# Reading a nanobody interface with arsenate reductase

The starting design is a nanobody (VHH) that sits against a helix and a neighbouring strand of arsenate reductase from Cytophagales. All structures and outcomes here come from computation, not from experiment.

Target sequence: MFELGKNEIKFLYNSTKLEDREAYAYVLTLHKHIVNELDIAKNEMTPTQFSELARRLDVSIIDLFDKKSEYFKDNIEGKDIAETDLLTILVKEKSALRTPILITEDGAKVIAYPRDTIKMDMDFNGTNGEI

Starting design: EVQLVESGGGLVQPGGSLTLSCAASGSTSNIKLMAWYRQAPGKKRELVAGIYSDGITFYADSVKGRFTISRDNAKNSVYLQMNSLRAEDTAVYYCAVVLYSRQIKLHWGQGTLVTVSS

Predicted complex (target, then binder):
């Protein structure tokens, strides 16, 4: 999952979320990248993969959660939950993960707004008409 | 492999309307997303609108409220209704599809020209 070449991106998203599906369409405009999708609605991730994702994002495990989600507010917020238990929750409760996430050779970035994915291709963009 | 044929482009006055059509043929059983992109001279190709196989749609901010995307799954066709056209909508419009695949890849049509001019 995290072994990527210079021009490779992994697009980690949840196809049940409308914002993620919109972001998917903006990722399609990244002409200079080889983009591989990972739809967490259809694929499972391991606790080890979530731990590595947090490391790549330079955040704690709890920061992987979508803190605005109903699940987080009802079940996690304000509770003292061990990181191993948080990882188990992420495996089980896919809607709790903060998505979409772009994963590159150098790191990872959470995309707050679908249009922000265009910024990943800004330095490569002079050839949009060649696709 | 999939093949895409756009039609419906032309010359129209500001405030006018056009409907673009795109028919997909060939290996069409795995279409995930059908979309319209456009490219004006000297500008980057940009997303206009898209529709997933489950009917979920999305639009660029610049066209929301004026353009409507729809699809006929039986014909593997996508349509773009363009209303209240403006000079800045002048571009070559490209149909594109994404198939279900691990690697994200667009398959493009040849394009159809829309000119909005008084």
């Amino acid at each position: 999952m995290f072994e990527l070449g210079k021009n490779e991106i992994k697009f980690l998203y949840n196809s049940t979320k409308l914002e993620d599906r919109e972001a998917y369409a903006y990722v399609l405009t990244l002409h200079k990248h080889i983009v591989n999708e990972l739809d967490i609605a259809k694929n499972e991730m391991t606790p080890t993969q979530f731990s590595e994702l947090a490391r790549r994002l330079d955040v704690s495990i709890i920061d992987l959660f979508d803190k605005k989600s109903e699940y987080f507010k009802d079940n996690i917020e304000g509770k003292d939950i061990a990181e191993t238990d948080l990882l188990t929750i992420l495996v089980k409760e896919k809607s709790a993960l903060r998505t979409p996430i772009l994963i590159t050779e150098d790191g990872a970035k959470v995309i707050a707004y679908p249009r922000d994915t265009i910024k990943m291709d800004m330095d490569f963009n002079g050839t949009n008409g060649e696709i | 492999e999939v093949q895409l044929v756009e039609s419906g482009g032309g010359l129209v006055q500001p405030g006018g309307s056009l409907t673009l059509s795109c028919a997909a043929s060939g290996s069409t059983s795995n279409i995930k997303l059908m979309a319209w992109y456009r490219q004006a001279p000297g500008k980057k190709r940009e997303l206009v609108a898209g529709i997933y196989s489950d009917g979920i749609t999305f639009y660029a901010d610049s066209v929301k409220g004026r353009f409507t995307i729809s699809r006929d799954n039986a014909k593997n066709s996508v349509y773009l209704q363009m209303n209240s056209l403006r000079a800045e909508d002048t571009a070559v419009y490209y149909c594109a599809v994404v198939l279900y695949s691990r690697q994200i890849k667009l398959h493009w049509g040849q394009g159809t020209l829309v000119t909005v001019s008084s």

Numbering runs sequentially along each chain, not by an antibody scheme. Residues belong to the binder unless marked as the target's.

CDR2 gathers around target Arg21, which forms a salt bridge with Asp54. CDR1 and CDR3 meet at target Tyr24, while Ile104 makes a backbone hydrogen bond with target Val35. Each mutant is built from and compared with the current lead, initially this design.

## 1. p.Val98Ser

Problem: What does p.Val98Ser do in CDR3?

Solution: It ranks higher and becomes the current lead. Valine packs against target Tyr24 and Leu28; serine keeps the leucine contact and hydrogen-bonds to the tyrosine, which loses its bond to Lys32. The smaller residue may let Leu33 and Ile104 settle closer, as both gain contacts.

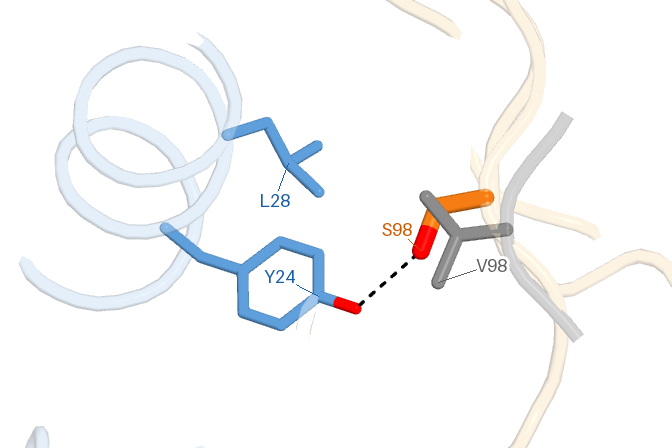
The p.Val98Ser substitution, with the old side chain gray, the new one orange, and target Tyr24 and Leu28 blue. Throughout, dashed lines are the polar contacts of just the one model drawn; a bond that most other predictions lack is treated as absent in the text.

## 2. p.Gln103Pro + p.Ile104Ser

Problem: How does CDR3 respond to p.Gln103Pro + p.Ile104Ser?

Solution: Predicted affinity increases, and both are carried forward. Proline touches target Ile34, as glutamine does. Ser104 gives up broad hydrophobic packing, but keeps the backbone bond to target Val35 and hydrogen-bonds to target Glu37. Neither substitution can be credited alone.

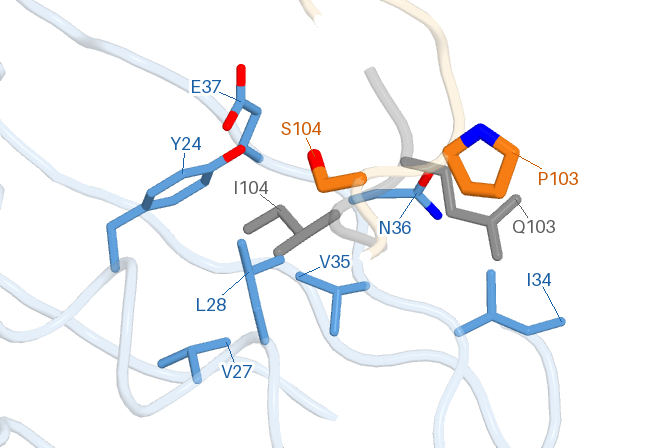
Substitutions p.Gln103Pro + p.Ile104Ser beside target Ile34, Val35 and Glu37.

## 3. p.Leu33Met + p.Pro103Leu

Problem: What follows from p.Leu33Met + p.Pro103Leu, in CDR1 and CDR3?

Solution: The rank is about the same, so the current lead stays. Methionine reproduces leucine's contacts with target Tyr24 and Ala25. Leu103 reaches beyond target Ile34 to target Glu8 and Asn36, without a net benefit for the pair.

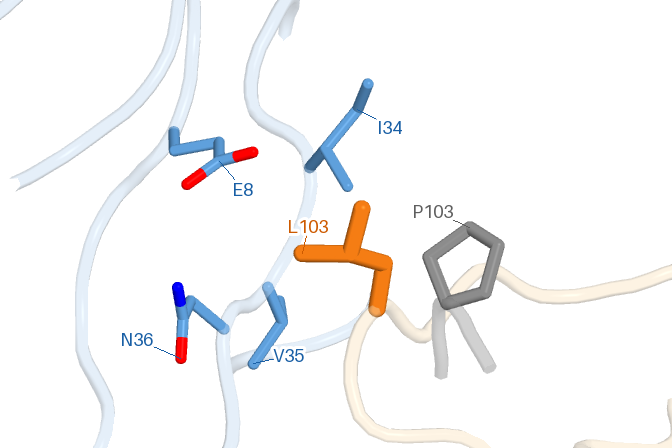
The p.Pro103Leu site with target Glu8, Ile34 and Asn36.

## 4. p.Phe58Tyr + p.Leu106His

Problem: How does p.Phe58Tyr + p.Leu106His fare, adding polarity to CDR2 and CDR3?

Solution: It is inferior by the score. Tyr58 hydrogen-bonds to target Glu22, and His106 to the backbone of target Leu28. However, the binder shifts and Ser104 loses its backbone bond to target Val35, which may outweigh those gains.

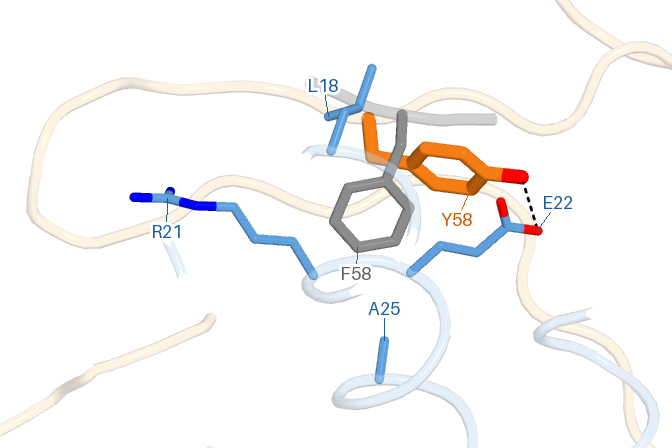
The p.Phe58Tyr site near target Glu22 and Ala25.

## 5. p.Ser104Val

Problem: Does p.Ser104Val suit CDR3?

Solution: It ranks lower. Valine adds packing against target Tyr24 and Leu28, but loses serine's hydrogen bonds to target Glu37 and the target Val35 backbone. Hydrophobic contact apparently does not make up for them.

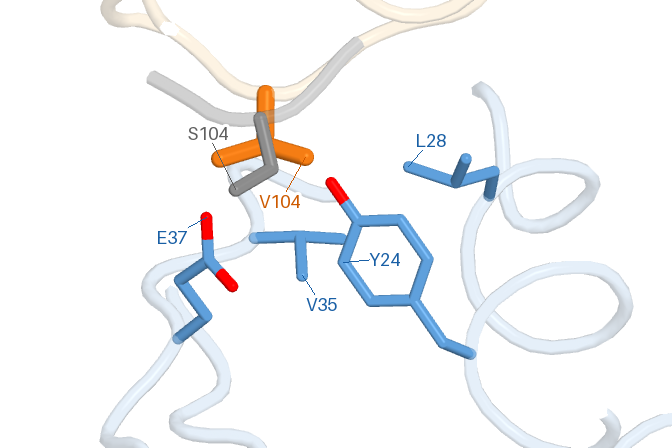
The p.Ser104Val site among target Tyr24, Leu28, Val35 and Glu37.

## 6. p.Leu33Pro

Problem: What is the effect of p.Leu33Pro in CDR1?

Solution: The mutant is far less likely to bind, by the model. Leucine rests against target Tyr24 and Ala25; with proline, the binder cannot be placed reliably. Proline lacks an amide hydrogen and restricts the backbone, so it may distort the loop.

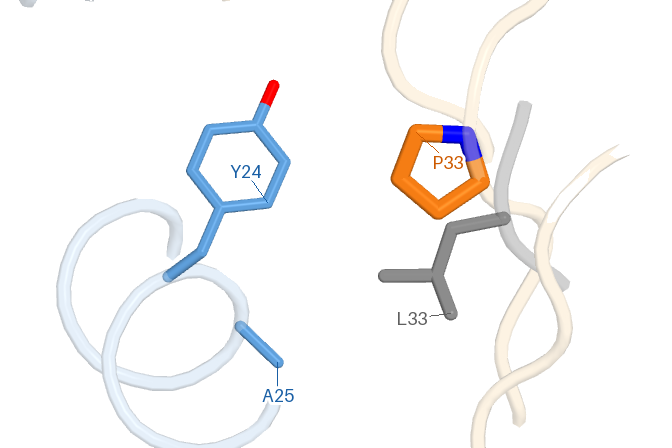
The p.Leu33Pro site beside target Tyr24 and Ala25.

## 7. p.Phe58Ile + p.Ser104Ile

Problem: Where does p.Phe58Ile + p.Ser104Ile rank?

Solution: It ranks higher, and both are kept. Position 58 trades target Ala25 for target Arg21 while still touching target Glu22. The restored Ile104 covers target Tyr24 and Leu28 and preserves the backbone bond, although Ser98 loses its hydrogen bond. Either substitution could account for the gain.

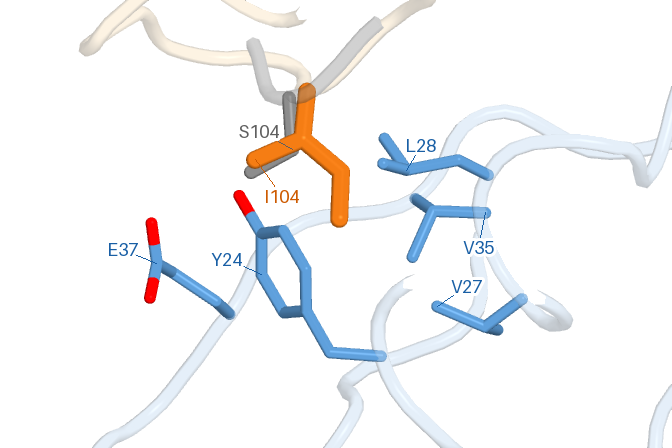
The p.Ser104Ile site among target Tyr24, Leu28 and Val35.

## 8. p.Ile104Met

Problem: What does the longer side chain of p.Ile104Met bring?

Solution: Predicted affinity is essentially unchanged, and isoleucine stays. Methionine keeps the existing packing and backbone bond and also reaches target Phe11 and Val27. Extra reach seems to add little here.

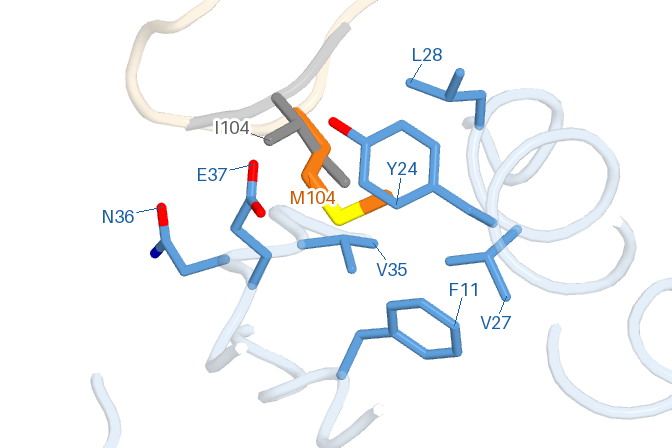
The p.Ile104Met site with target Phe11, Tyr24, Val27 and Val35.

## 9. p.Ile104His

Problem: How does p.Ile104His compare?

Solution: It is expected to hurt. Of isoleucine's partners, histidine retains only target Val35, and without the backbone bond. Lys32 also loses its hydrogen bond to target Tyr13. A rigid, polar ring probably fits this largely hydrophobic patch poorly.

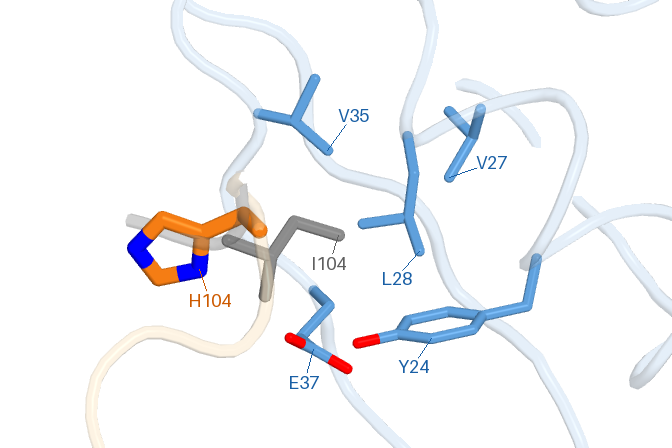
The p.Ile104His site among target Tyr24, Leu28 and Val35.

## 10. p.Lys105Tyr

Problem: What happens with p.Lys105Tyr in CDR3?

Solution: The mutant is superior by the score and becomes the current lead. An aromatic ring replaces a positive charge, yet both residues merely graze target Leu28. The contacts do not explain the gain.

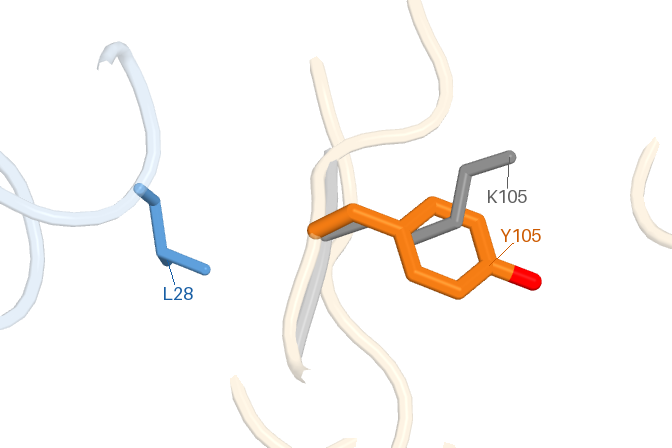
The p.Lys105Tyr site near target Leu28.

## 11. p.Pro103Ser

Problem: How does p.Pro103Ser affect the design?

Solution: Predicted affinity decreases sharply. Serine exchanges proline's packing against target Ile34 for a hydrogen bond to target Asn36. Glutamine and leucine also touch target Ile34 from this position, so losing that contact is a plausible cause.

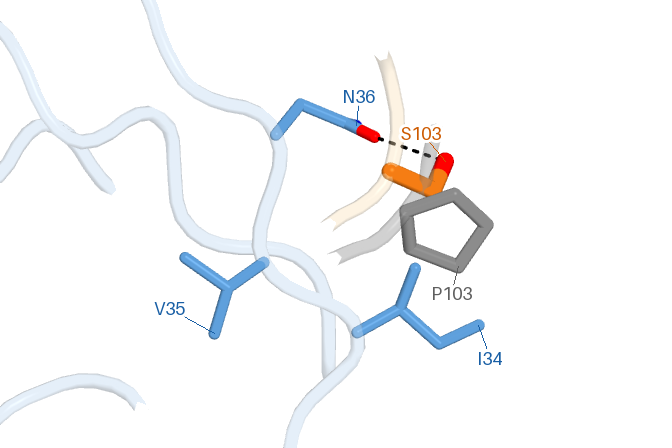
The p.Pro103Ser site beside target Ile34, Val35 and Asn36.

## 12. p.Arg102Ser + p.Tyr105Leu

Problem: What comes of p.Arg102Ser + p.Tyr105Leu in CDR3?

Solution: The pair ranks lower. Ser102 removes a positive charge near target Lys10 and hydrogen-bonds to target Asn36, while position 105 stays peripheral. In the framework, Lys44 loses contact with target Ile118 and Glu46 loses its salt bridge to target Arg115, possibly offsetting that relief.

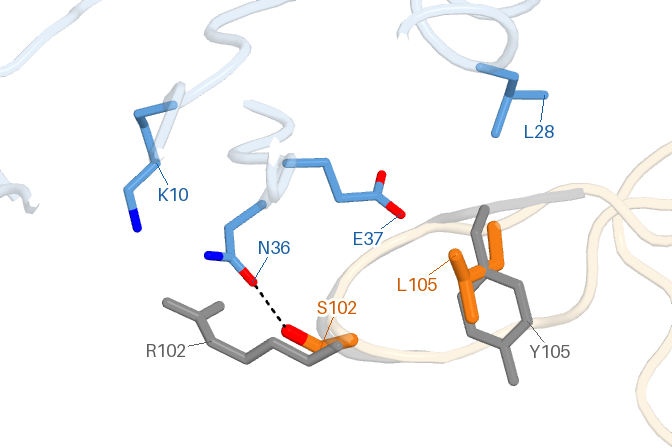
Substitutions p.Arg102Ser + p.Tyr105Leu with target Lys10, Leu28 and Asn36.

## 13. p.Asp54Glu + p.Ile56Pro

Problem: How does CDR2 respond to p.Asp54Glu + p.Ile56Pro?

Solution: The mutant ranks far lower, with no dependable placement. Both original residues engage target Arg21, by salt bridge and packing respectively. A longer acid or a constrained backbone could upset that arrangement.

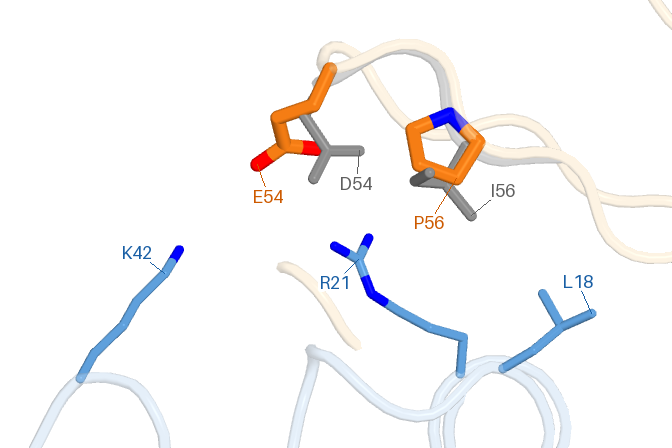
Substitutions p.Asp54Glu + p.Ile56Pro, overlaid on the current lead's pose, near target Leu18, Arg21 and Lys42.

## 14. p.Asp54Thr + p.Tyr105Phe

Problem: What does p.Asp54Thr + p.Tyr105Phe do?

Solution: It is expected to hurt greatly, and the modelled complex is uncertain. Threonine cannot form aspartate's salt bridge with target Arg21, while phenylalanine removes a hydroxyl at the interface's edge. The lost charge is a reasonable suspect, but is not tested alone.

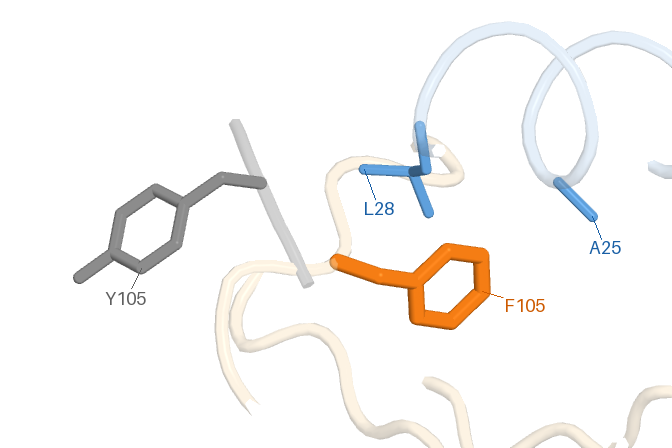
The p.Tyr105Phe site, overlaid on the current lead's pose, near target Ala25 and Leu28.

## 15. p.Leu33Tyr + p.Ile104Tyr

Problem: How do the aromatic rings of p.Leu33Tyr + p.Ile104Tyr fare?

Solution: The mutant is far inferior by the score. Tyr33 adds contact with target Leu28, but Tyr104 only skims the surface that isoleucine covers and lacks the backbone bond. Pro103 also leaves target Ile34, suggesting that the added bulk displaces CDR3.

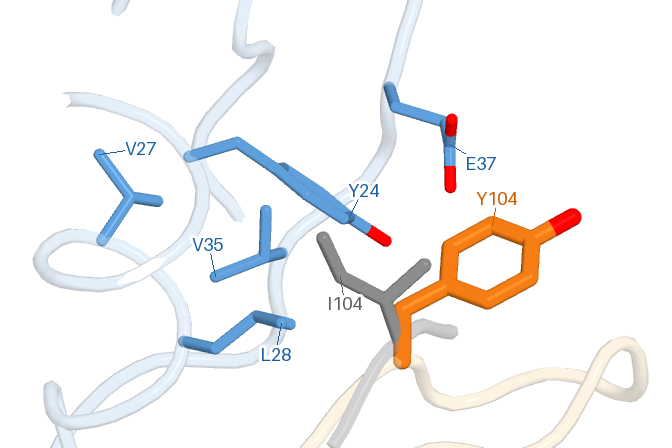
The p.Ile104Tyr site with target Leu28, Val35 and Glu37.

## 16. p.Ile58Phe + p.Leu106Ala

Problem: What results from p.Ile58Phe + p.Leu106Ala?

Solution: Predicted affinity decreases. Phe58 touches target Ala25 in place of target Arg21. The shorter Ala106 no longer reaches target Thr29, and Ile104 loses target Leu28. Thinner packing along the helix may contribute, though the two effects cannot be separated.

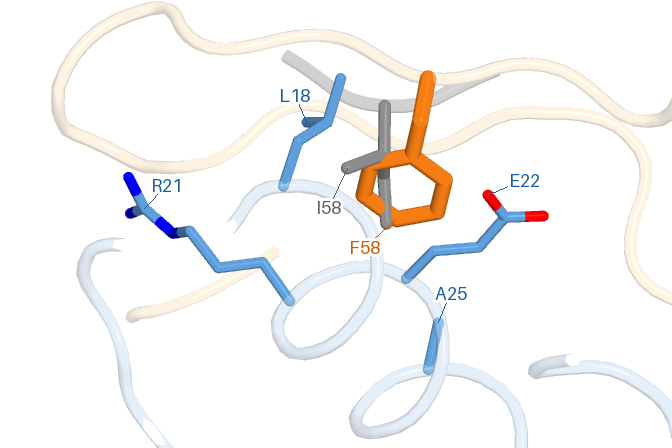
The p.Ile58Phe site near target Arg21, Glu22 and Ala25.

## 17. p.Ile56Glu + p.Ser98Tyr

Problem: Where does p.Ile56Glu + p.Ser98Tyr rank?

Solution: It ranks far lower. Glu56 still lies against target Arg21, and Tyr98 adds packing and a hydrogen bond with target Tyr24. Meanwhile Ile104 loses target Tyr24 and Leu28, perhaps crowded out by the new ring, and Ile58 loses target Glu22.

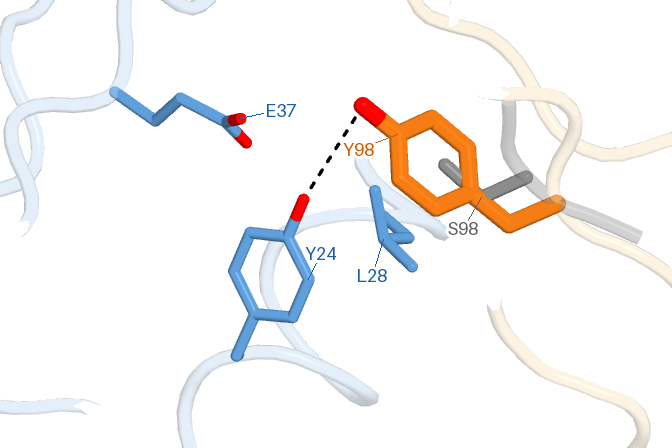
The p.Ser98Tyr site with target Tyr24, Leu28 and Glu37.

## 18. p.Ser98Ala + p.Ile104Leu

Problem: What is the effect of p.Ser98Ala + p.Ile104Leu?

Solution: By the model, this mutant is less likely to bind. Ala98 still touches target Leu28, and Leu104 keeps isoleucine's partners and backbone bond. The missing hydroxyl or altered branching may matter, but the contacts offer no explanation.

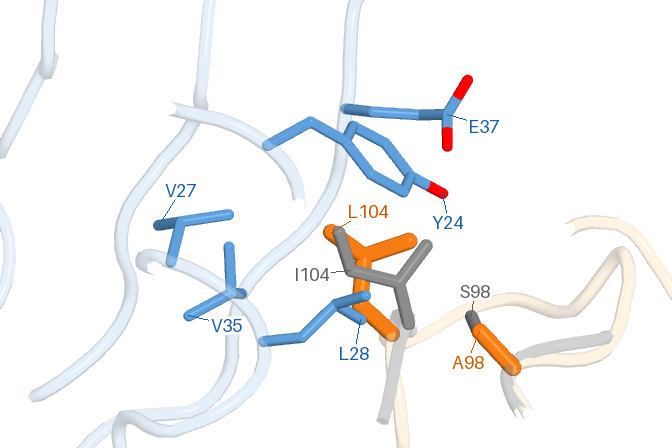
Substitutions p.Ser98Ala + p.Ile104Leu among target Tyr24, Leu28 and Val35.

## What this target wants

The best design overall is mutant 10, which ranks far higher than the start and has a confidently predicted interface. It carries p.Phe58Ile + p.Val98Ser + p.Gln103Pro + p.Lys105Tyr.

Final design: EVQLVESGGGLVQPGGSLTLSCAASGSTSNIKLMAWYRQAPGKKRELVAGIYSDGITIYADSVKGRFTISRDNAKNSVYLQMNSLRAEDTAVYYCAVSLYSRPIYLHWGQGTLVTVSS

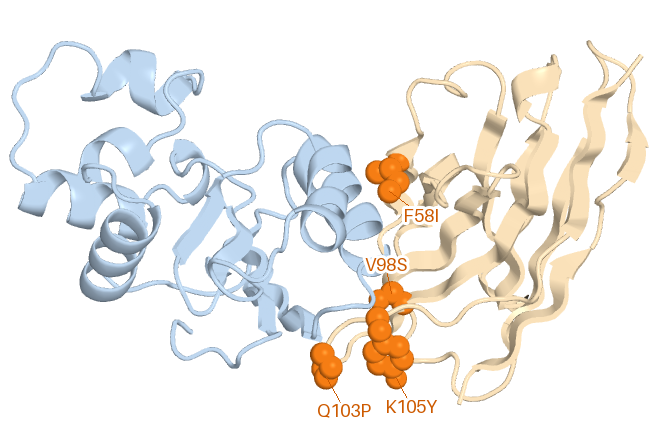
The final complex, with the target pale blue, the binder pale orange, and side chains that differ from the start as orange spheres.

Along the target strand, the predictions favor a residue at 104 that keeps the backbone bond to target Val35. Isoleucine and methionine do so while covering target Tyr24 and Leu28. Beside it, position 103 does well with a side chain such as proline that rests on target Ile34.

Along the helix, they favor a small serine at 98, aliphatic residues at 33 and 106, and Asp54 with Ile56 and Ile58 around target Arg21. Tyrosine is preferred to lysine at 105, for unclear reasons. Lys32, Tyr52 and the framework also supply contacts, but are never varied.

The predictions argue against proline at 33, serine at 103, and valine or histidine at 104. Paired substitutions also caution against bulky rings at 98 or 104 and against disturbing positions 54 and 56. New hydrogen bonds are not expected to help when they cost the binder its hold on the target strand.